Scientist: The target is an RNA-binding S4 domain-containing protein from Alphaproteobacteria, and the binder is a nanobody.

Target sequence: MDRQRLDKWLWHARVVKTRTDAAALVAKGRVRINGARQTSPGHAVKAGEVLTITLDSRVRILKITGFAERRGDSAAARAIYVDLQPAPE

Starting nanobody: QLQLVESGGGLVQAGGSMRLSCAASGTFSLFWMGWHRQAPGKQRELVAKIIGGVAFYDDSVKGRFTISRDNTKNTVYLQMNSLKVEDTAVYYCAADLFPDLDEEYWGQGTQVTVSS

Modelled complex:
């Protein structure tokens, strides 16, 4: 597996609680891929791409490192990305 | 009131090297910083950017240009090697402080001229 829909990936990465929330987040323009805004929830993402995700309380910057076949637990979610910008104290 | 100050431009012989610098004034954490260029009669185009420590390059400069960032100084650098006449352009520093507001900040630009 070398690519996945953006909304599915966000859900598998546990950025949001539901697949519907992932699609809405993307459609609202809250996600950039390598700095460019992407509004299509079905857009395919690849390993090495950097997502910028603007959430209500913070901005997350995640580098995609892998893809899961299903949504797993928190450890499985952290295994498919590197967090590039931890929240400041 | 983010201000971006470019330096390092000038005249260089083809095959040569040049290093551009861009310092961001202020205490802001910057989402990304990068470089664009505009050649005479052409649209401004992305050259390189750095997001979360990860560098991205236009295909025309990949392998020749290196972007890096010194977070302690809020400064981004563009090392340009193996310069070609077609790299001649005004080079602009850019940064994005507020990613959800589509608000980009730009420097005044620095001329890079590559002579054959």
């Amino acid at each position: 597996m070398d690519r996945q829909r953006l909304d599915k990936w966000l859900w598998h990465a546990r950025v949001v609680k539901t697949r519907t929330d992932a699609a809405a987040l993307v459609a609202k323009g809250r996600v950039r891929i390598n700095g460019a805004r992407q509004t299509s929830p079905g857009h395919a993402v690849k390993a090495g791409e950097v997502l910028t995700i603007t959430l209500d309380s913070r901005v997350r910057i995640l580098k995609i490192t892998g893809f899961a076949e299903r949504r797993g637990d928190s450890a499985a979610a952290r295994a498919i990305y590197v967090d590039l910008q931890p929240a400041p104290e | 009131q983010l201000q971006l100050v470019e330096s390092g431009g000038g005249l260089v012989q083809a095959g040569g090297s040049m290093r551009l610098s861009c310092a961001a004034s202020g205490t802001f954490s910057l989402f990304w910083m990068g470089w664009h260029r505009q050649a005479p009669g052409k649209q401004r185009e992305l050259v390189a950017k750095i997001i979360g420590g990860v560098a991205f390059y236009d295909d025309s400069v990949k392998g020749r240009f290196t972007i890096s960032r010194d977070n302690t100084k809020n400064t981004v650098y563009l090392q340009m090697n193996s310069l070609k006449v077609e790299d001649t352009a005004v080079y602009y520093c850019a940064a994005d402080l507020f990613p959800d507001l589509d608000e980009e900040y730009w420097g005044q630009g620095t001329q890079v001229t590559v002579s054959s």

Where is the site?

Colleague: It spans target strand residues R32, V50, T52 and T54, and loop residues N34, R37 and L84. All structures and outcomes here are computed, not measured. Numbering is sequential along each chain, and residues are the binder's unless I assign them to the target.

Scientist: With the starting nanobody as the working design, would S29R/G52L/E103L tighten or loosen the grip?

Colleague: Loosen it, by prediction. G52 in CDR2 grazes target L84, while S29 and E103 have no steady partner. The variant has no reliable pose, so the cause is unclear.

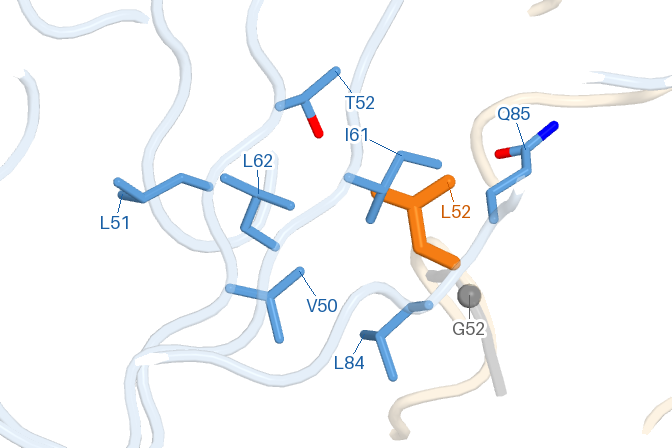
G52L overlaid on the earlier pose near target I61, L84 and Q85, with the old side chain gray, the new orange and target residues blue. The close-ups each come from a single predicted structure, whose polar contacts are dashed; only those that persist from model to model count as bonds in the text.

Scientist: Would V54S/D102L hurt how the binder sticks?

Colleague: Yes, it's predicted to hurt badly. V54 rests against target V50 and L84, and D102 in CDR3 forms salt bridges with target R32 and R37. Losing hydrophobic surface and negative charge may explain why no clear pose remains.

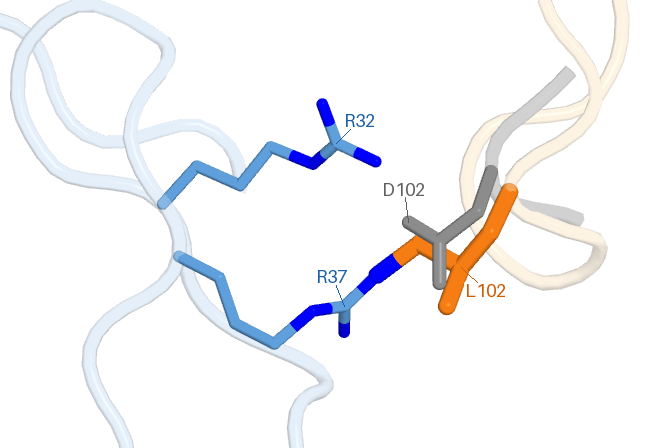
D102L beside target R32 and R37.

Scientist: Is binding worse or better with F31N/V54Y?

Colleague: Far worse, as modelled. F31 in CDR1 lies against target R32 and T52. Asparagine removes that ring, and tyrosine might crowd V54's place, though their positions are uncertain.

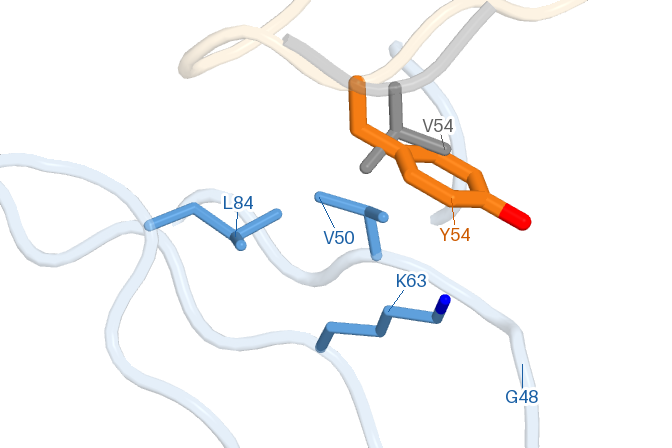
V54Y near target V50, K63 and L84.

Scientist: Pick the word for binding with I51F/D96E/D102W: stronger or weaker?

Colleague: Much weaker, in the prediction. I51 touches target N34, and D96 pairs with target R32. Glutamate keeps its charge, but tryptophan removes D102's and phenylalanine adds bulk. Without a dependable pose, I can't apportion blame.

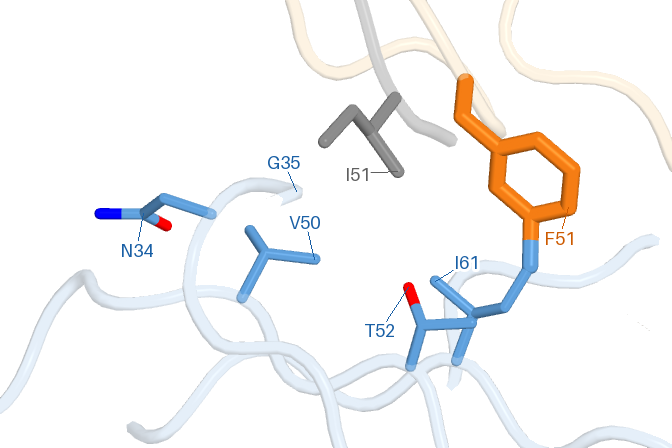
I51F near target N34, V50 and T52.

Scientist: What does V54W/D102Q do to binding?

Colleague: It sharply weakens predicted binding, leaving the pose unresolved. Neutral glutamine cannot replace D102's salt bridges, and tryptophan may be too large beside target V50 and L84.

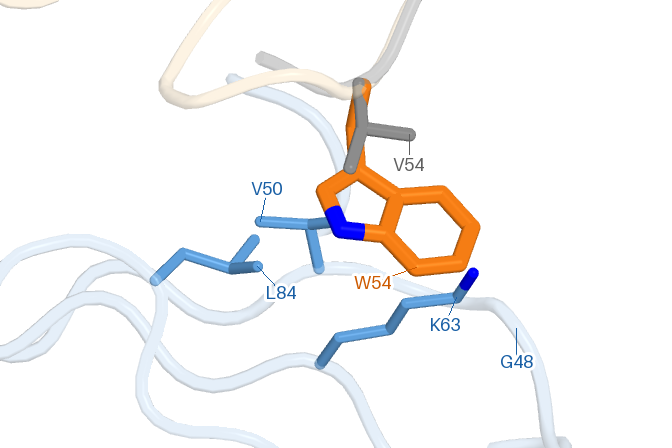
V54W overlaid on the earlier pose near target V50 and L84.

Scientist: I only have budget for variants that improve binding. Does G52R/L101E qualify?

Colleague: It doesn't; predicted binding goes down. A long, charged side chain replaces glycine near target L84, while L101 has no lasting contact to lose. The new placement is too uncertain to explain the drop.

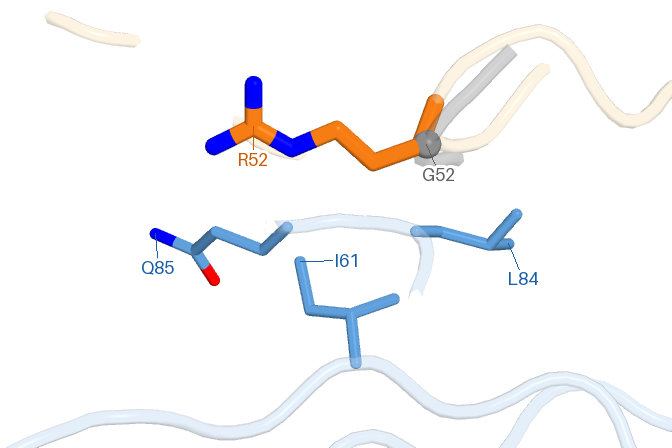
G52R near target I61, L84 and Q85.

Scientist: Would I51L/D96Y tighten or loosen the grip?

Colleague: It's expected to loosen it greatly, with no settled pose. Leucine is a modest change beside target N34, so I suspect the loss of D96's salt bridge to target R32, though neither substitution is isolated.

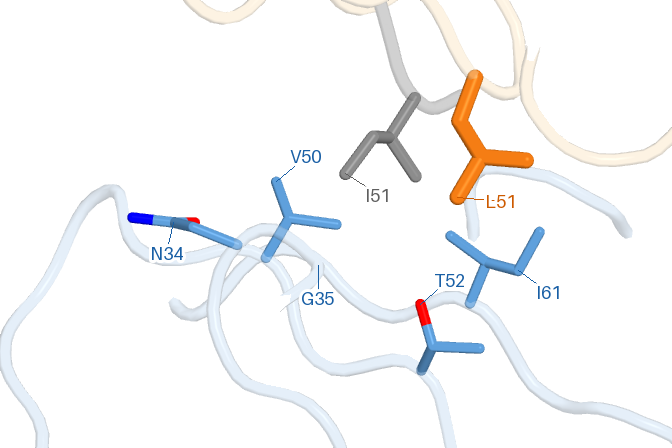
I51L near target N34, G35 and V50.

Scientist: Would W32S/G52L hurt binding?

Colleague: Yes, it's predicted to hurt. W32 has no consistent target contact, and G52 only brushes target L84. Those contacts explain little, and the new ones are undetermined.

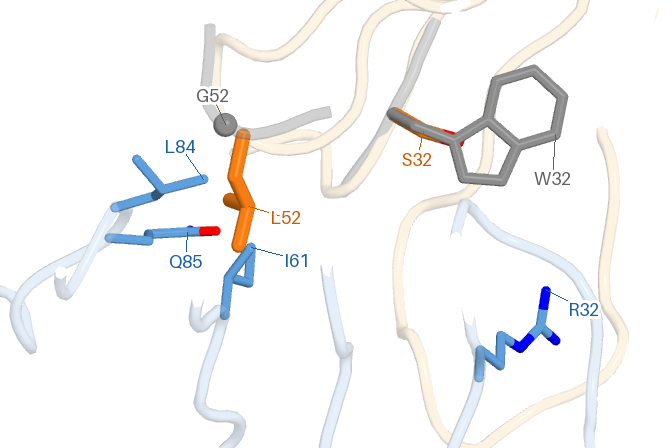
W32S/G52L overlaid on the earlier pose near target R32, I61 and L84.

Scientist: Is binding worse or better with W32E/G52L?

Colleague: Far worse than the working design, by prediction, again without a trustworthy pose. Only position 32 differs from the previous design, so glutamate appears less tolerated than serine in this setting.

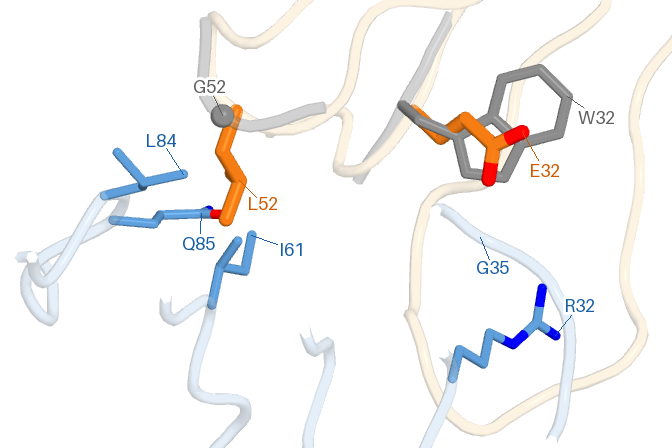
W32E/G52L overlaid on the earlier pose near target R32, G35 and L84.

Scientist: Stronger or weaker with F56Y/P99Y?

Colleague: Much weaker, as computed. F56 sits against target N34 and V50, and P99 makes backbone hydrogen bonds with target R32 and R37. Proline may hold CDR3 in shape for those bonds, but no firm pose shows what either tyrosine does.

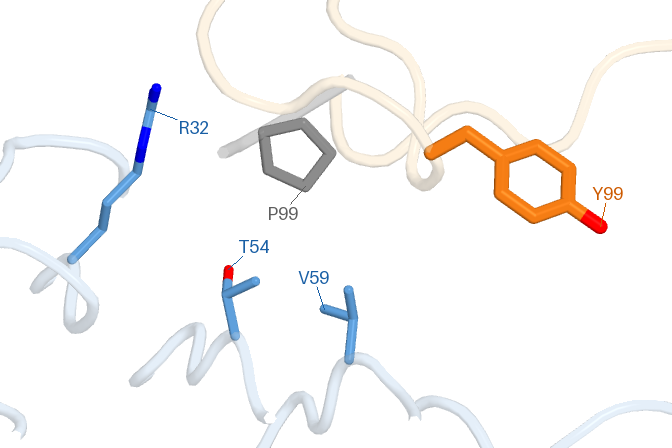
P99Y overlaid on the earlier pose near target R32, T54 and V59.

Scientist: What does K49H/F56L do?

Colleague: It greatly weakens modelled binding, and the pose becomes uncertain. K49 hydrogen-bonds to the backbone of target N34. Histidine may not reach that far, and leucine may cover less surface than F56.

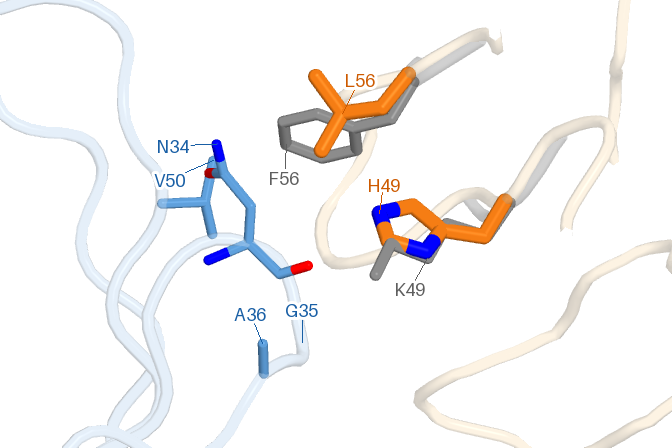
K49H/F56L overlaid on the earlier pose near target N34, G35 and V50.

Scientist: Does G52P/D100G/D102E earn a place in my budget?

Colleague: It doesn't; expected binding falls steeply. Glycine removes the D100 side chain beside target T54, while E102 keeps the charge. Proline and glycine could disturb both loops, although no reliable pose confirms that.

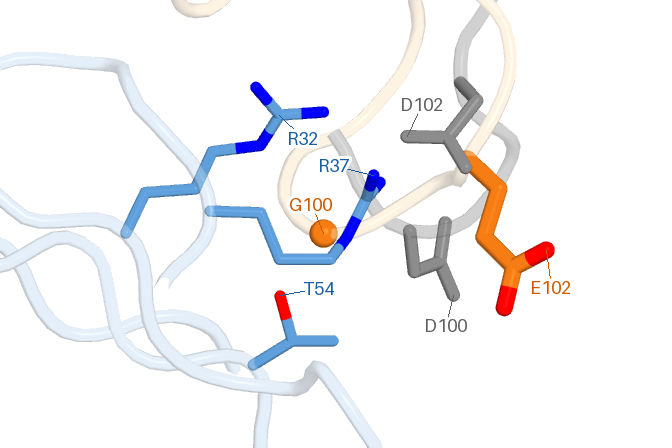
D100G/D102E near target R32, R37 and T54.

Scientist: Would W32S/D96E tighten or loosen the grip?

Colleague: Loosen it, the prediction says. The acid facing target R32 gets longer, and a large ring without a steady partner disappears. With the new pose unclear, the contacts don't settle why.

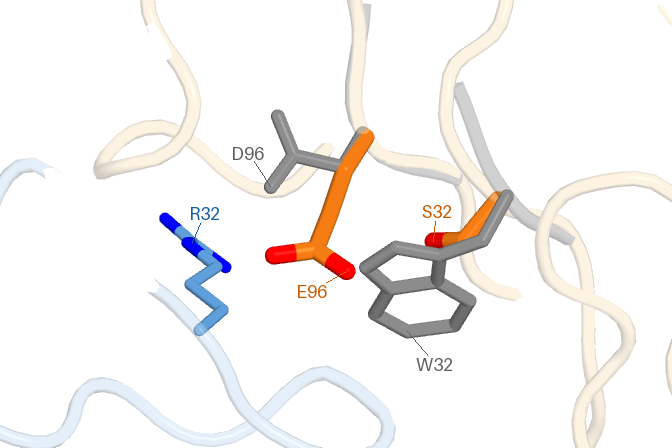
W32S/D96E overlaid on the earlier pose beside target R32.

Scientist: Would G52T/F56Y/P99V hurt how it sticks?

Colleague: Yes, it's predicted to hurt severely, with no convincing pose. As with F56Y/P99Y, a hydroxyl near target V50 or the loss of proline's rigidity could be responsible. The starting nanobody remains the working design.

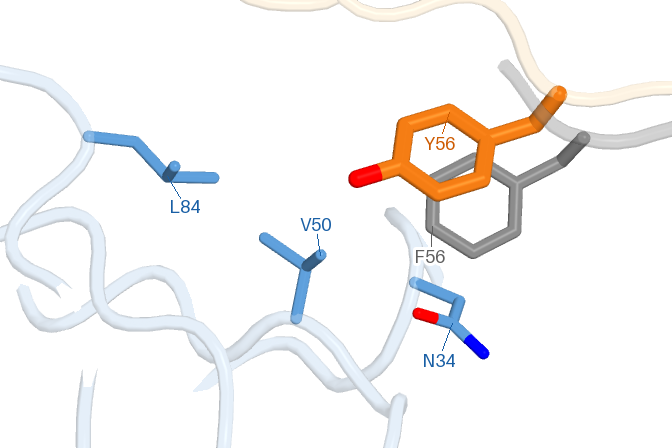
F56Y near target N34, V50 and L84.

Scientist: Is binding worse or better with G52L/G53R/D96E?

Colleague: Better, as modelled, and this becomes the working design. Where G52 only grazed target L84, L52 nestles against target V59, I61 and Q85. Position 53 gains light contact with target L84, Q85 and P86, and E96 keeps the salt bridge to target R32.

The pose also shifts. V54 trades target V50 for I61, and I51 leaves target N34. K49 moves its hydrogen bond to the backbone of target G35 and approaches the like-charged target R32.

Leucine plausibly suits that hydrophobic patch, but G52L and D96E both appear in losing designs too. The gain may depend on R53 or on the combination.

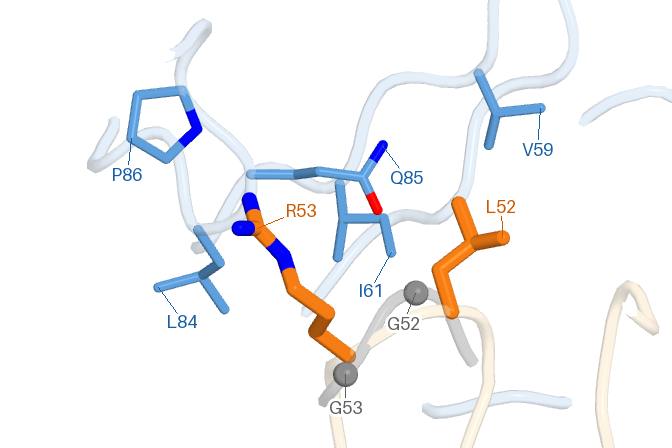
G52L/G53R near target V59, I61, L84, Q85 and P86, with the old binder overlaid on the new pose.

Scientist: Stronger or weaker after adding W32S/E104L?

Colleague: Stronger, by prediction, so both carry forward. W32's faint contact with target R32 disappears, and position 104 has no steady contact before or after, so contacts don't explain the gain. W32S also features in earlier losses, suggesting that context matters.

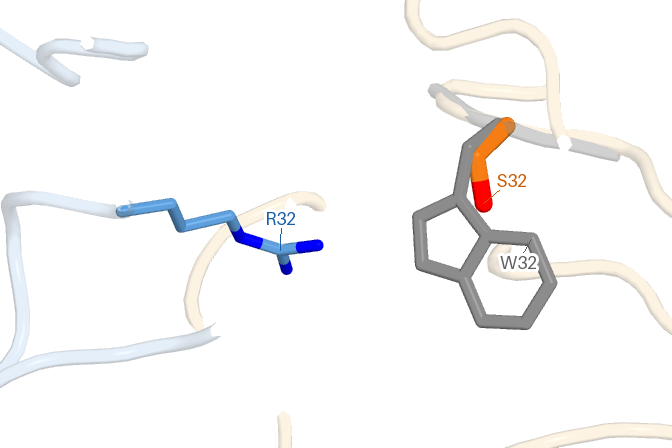
W32S beside target R32.

Scientist: What does A55P/L101V do to binding?

Colleague: It strengthens predicted binding, and both join the working design. L101's backbone hydrogen bond to target R37 gives way to a light touch, while P99 gains packing against target V59. Neither A55 nor P55 steadily contacts the target. The loops may sit more favorably, but neither substitution can take sole credit.

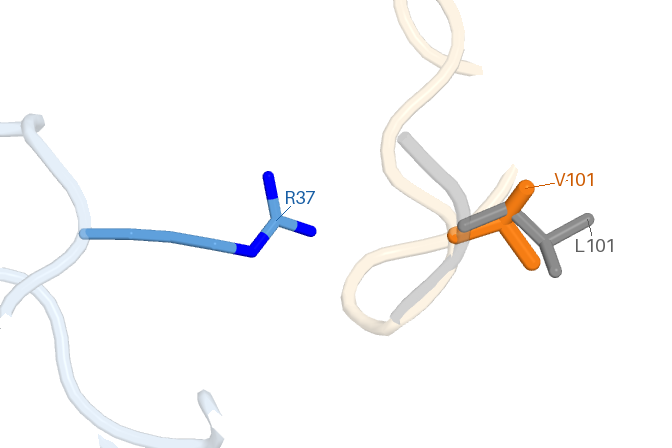
L101V beside target R37.

Scientist: Does P99T/D100E/D102T qualify for my budget?

Colleague: It doesn't; computed binding drops sharply. T99 still touches target T54 but loses target V59 and the backbone hydrogen bonds to target R32 and R37. T102 rests against target R37 without D102's salt bridge. E100 turns a glancing contact with target R30 into packing and a salt bridge, apparently too little to compensate.

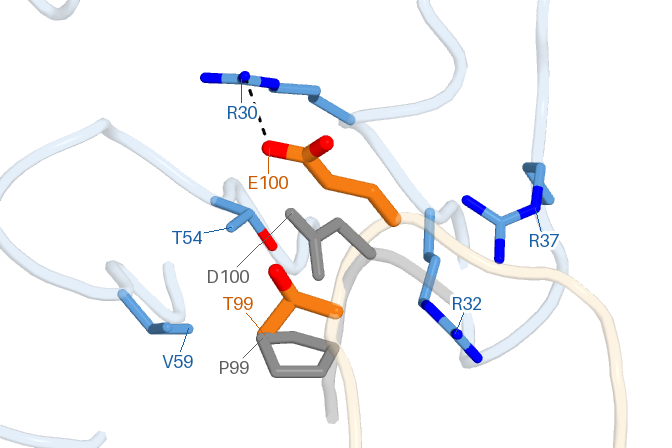
P99T/D100E near target R30, R32, R37, T54 and V59.

Scientist: Which design is best overall?

Colleague: The one carrying W32S/G52L/G53R/A55P/D96E/L101V/E104L. It is predicted to bind far better than the start, with a confidently modelled interface.

Final sequence: QLQLVESGGGLVQAGGSMRLSCAASGTFSLFSMGWHRQAPGKQRELVAKIILRVPFYDDSVKGRFTISRDNTKNTVYLQMNSLKVEDTAVYYCAAELFPDVDELYWGQGTQVTVSS

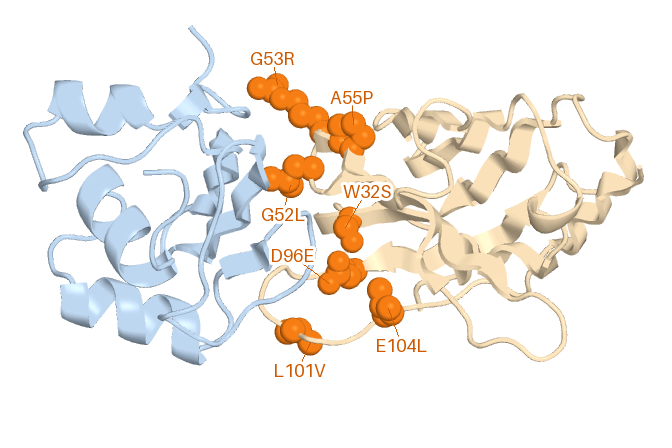
The final complex, with the target pale blue, the binder pale orange and side chains that differ from the start as orange spheres.

Scientist: What does this target want from a binder?

Colleague: The predictions favor acids facing its arginines: E96 at target R32 and D102 at target R37, with P99 making backbone hydrogen bonds to both. They also favor hydrophobic cover: F31 on target V59, L52 on target V59 and I61, V54 on target I61 and L84, and F56 on target N34, G35 and V50. K49 supplies a long hydrogen-bond donor to the backbone of target G35.

They disfavor designs that remove the charge at 96 or 102, replace P99 or F56, or put serine or a large aromatic at 54. These lessons all come from grouped substitutions, and a substitution found in a losing combination can still belong in a winning one.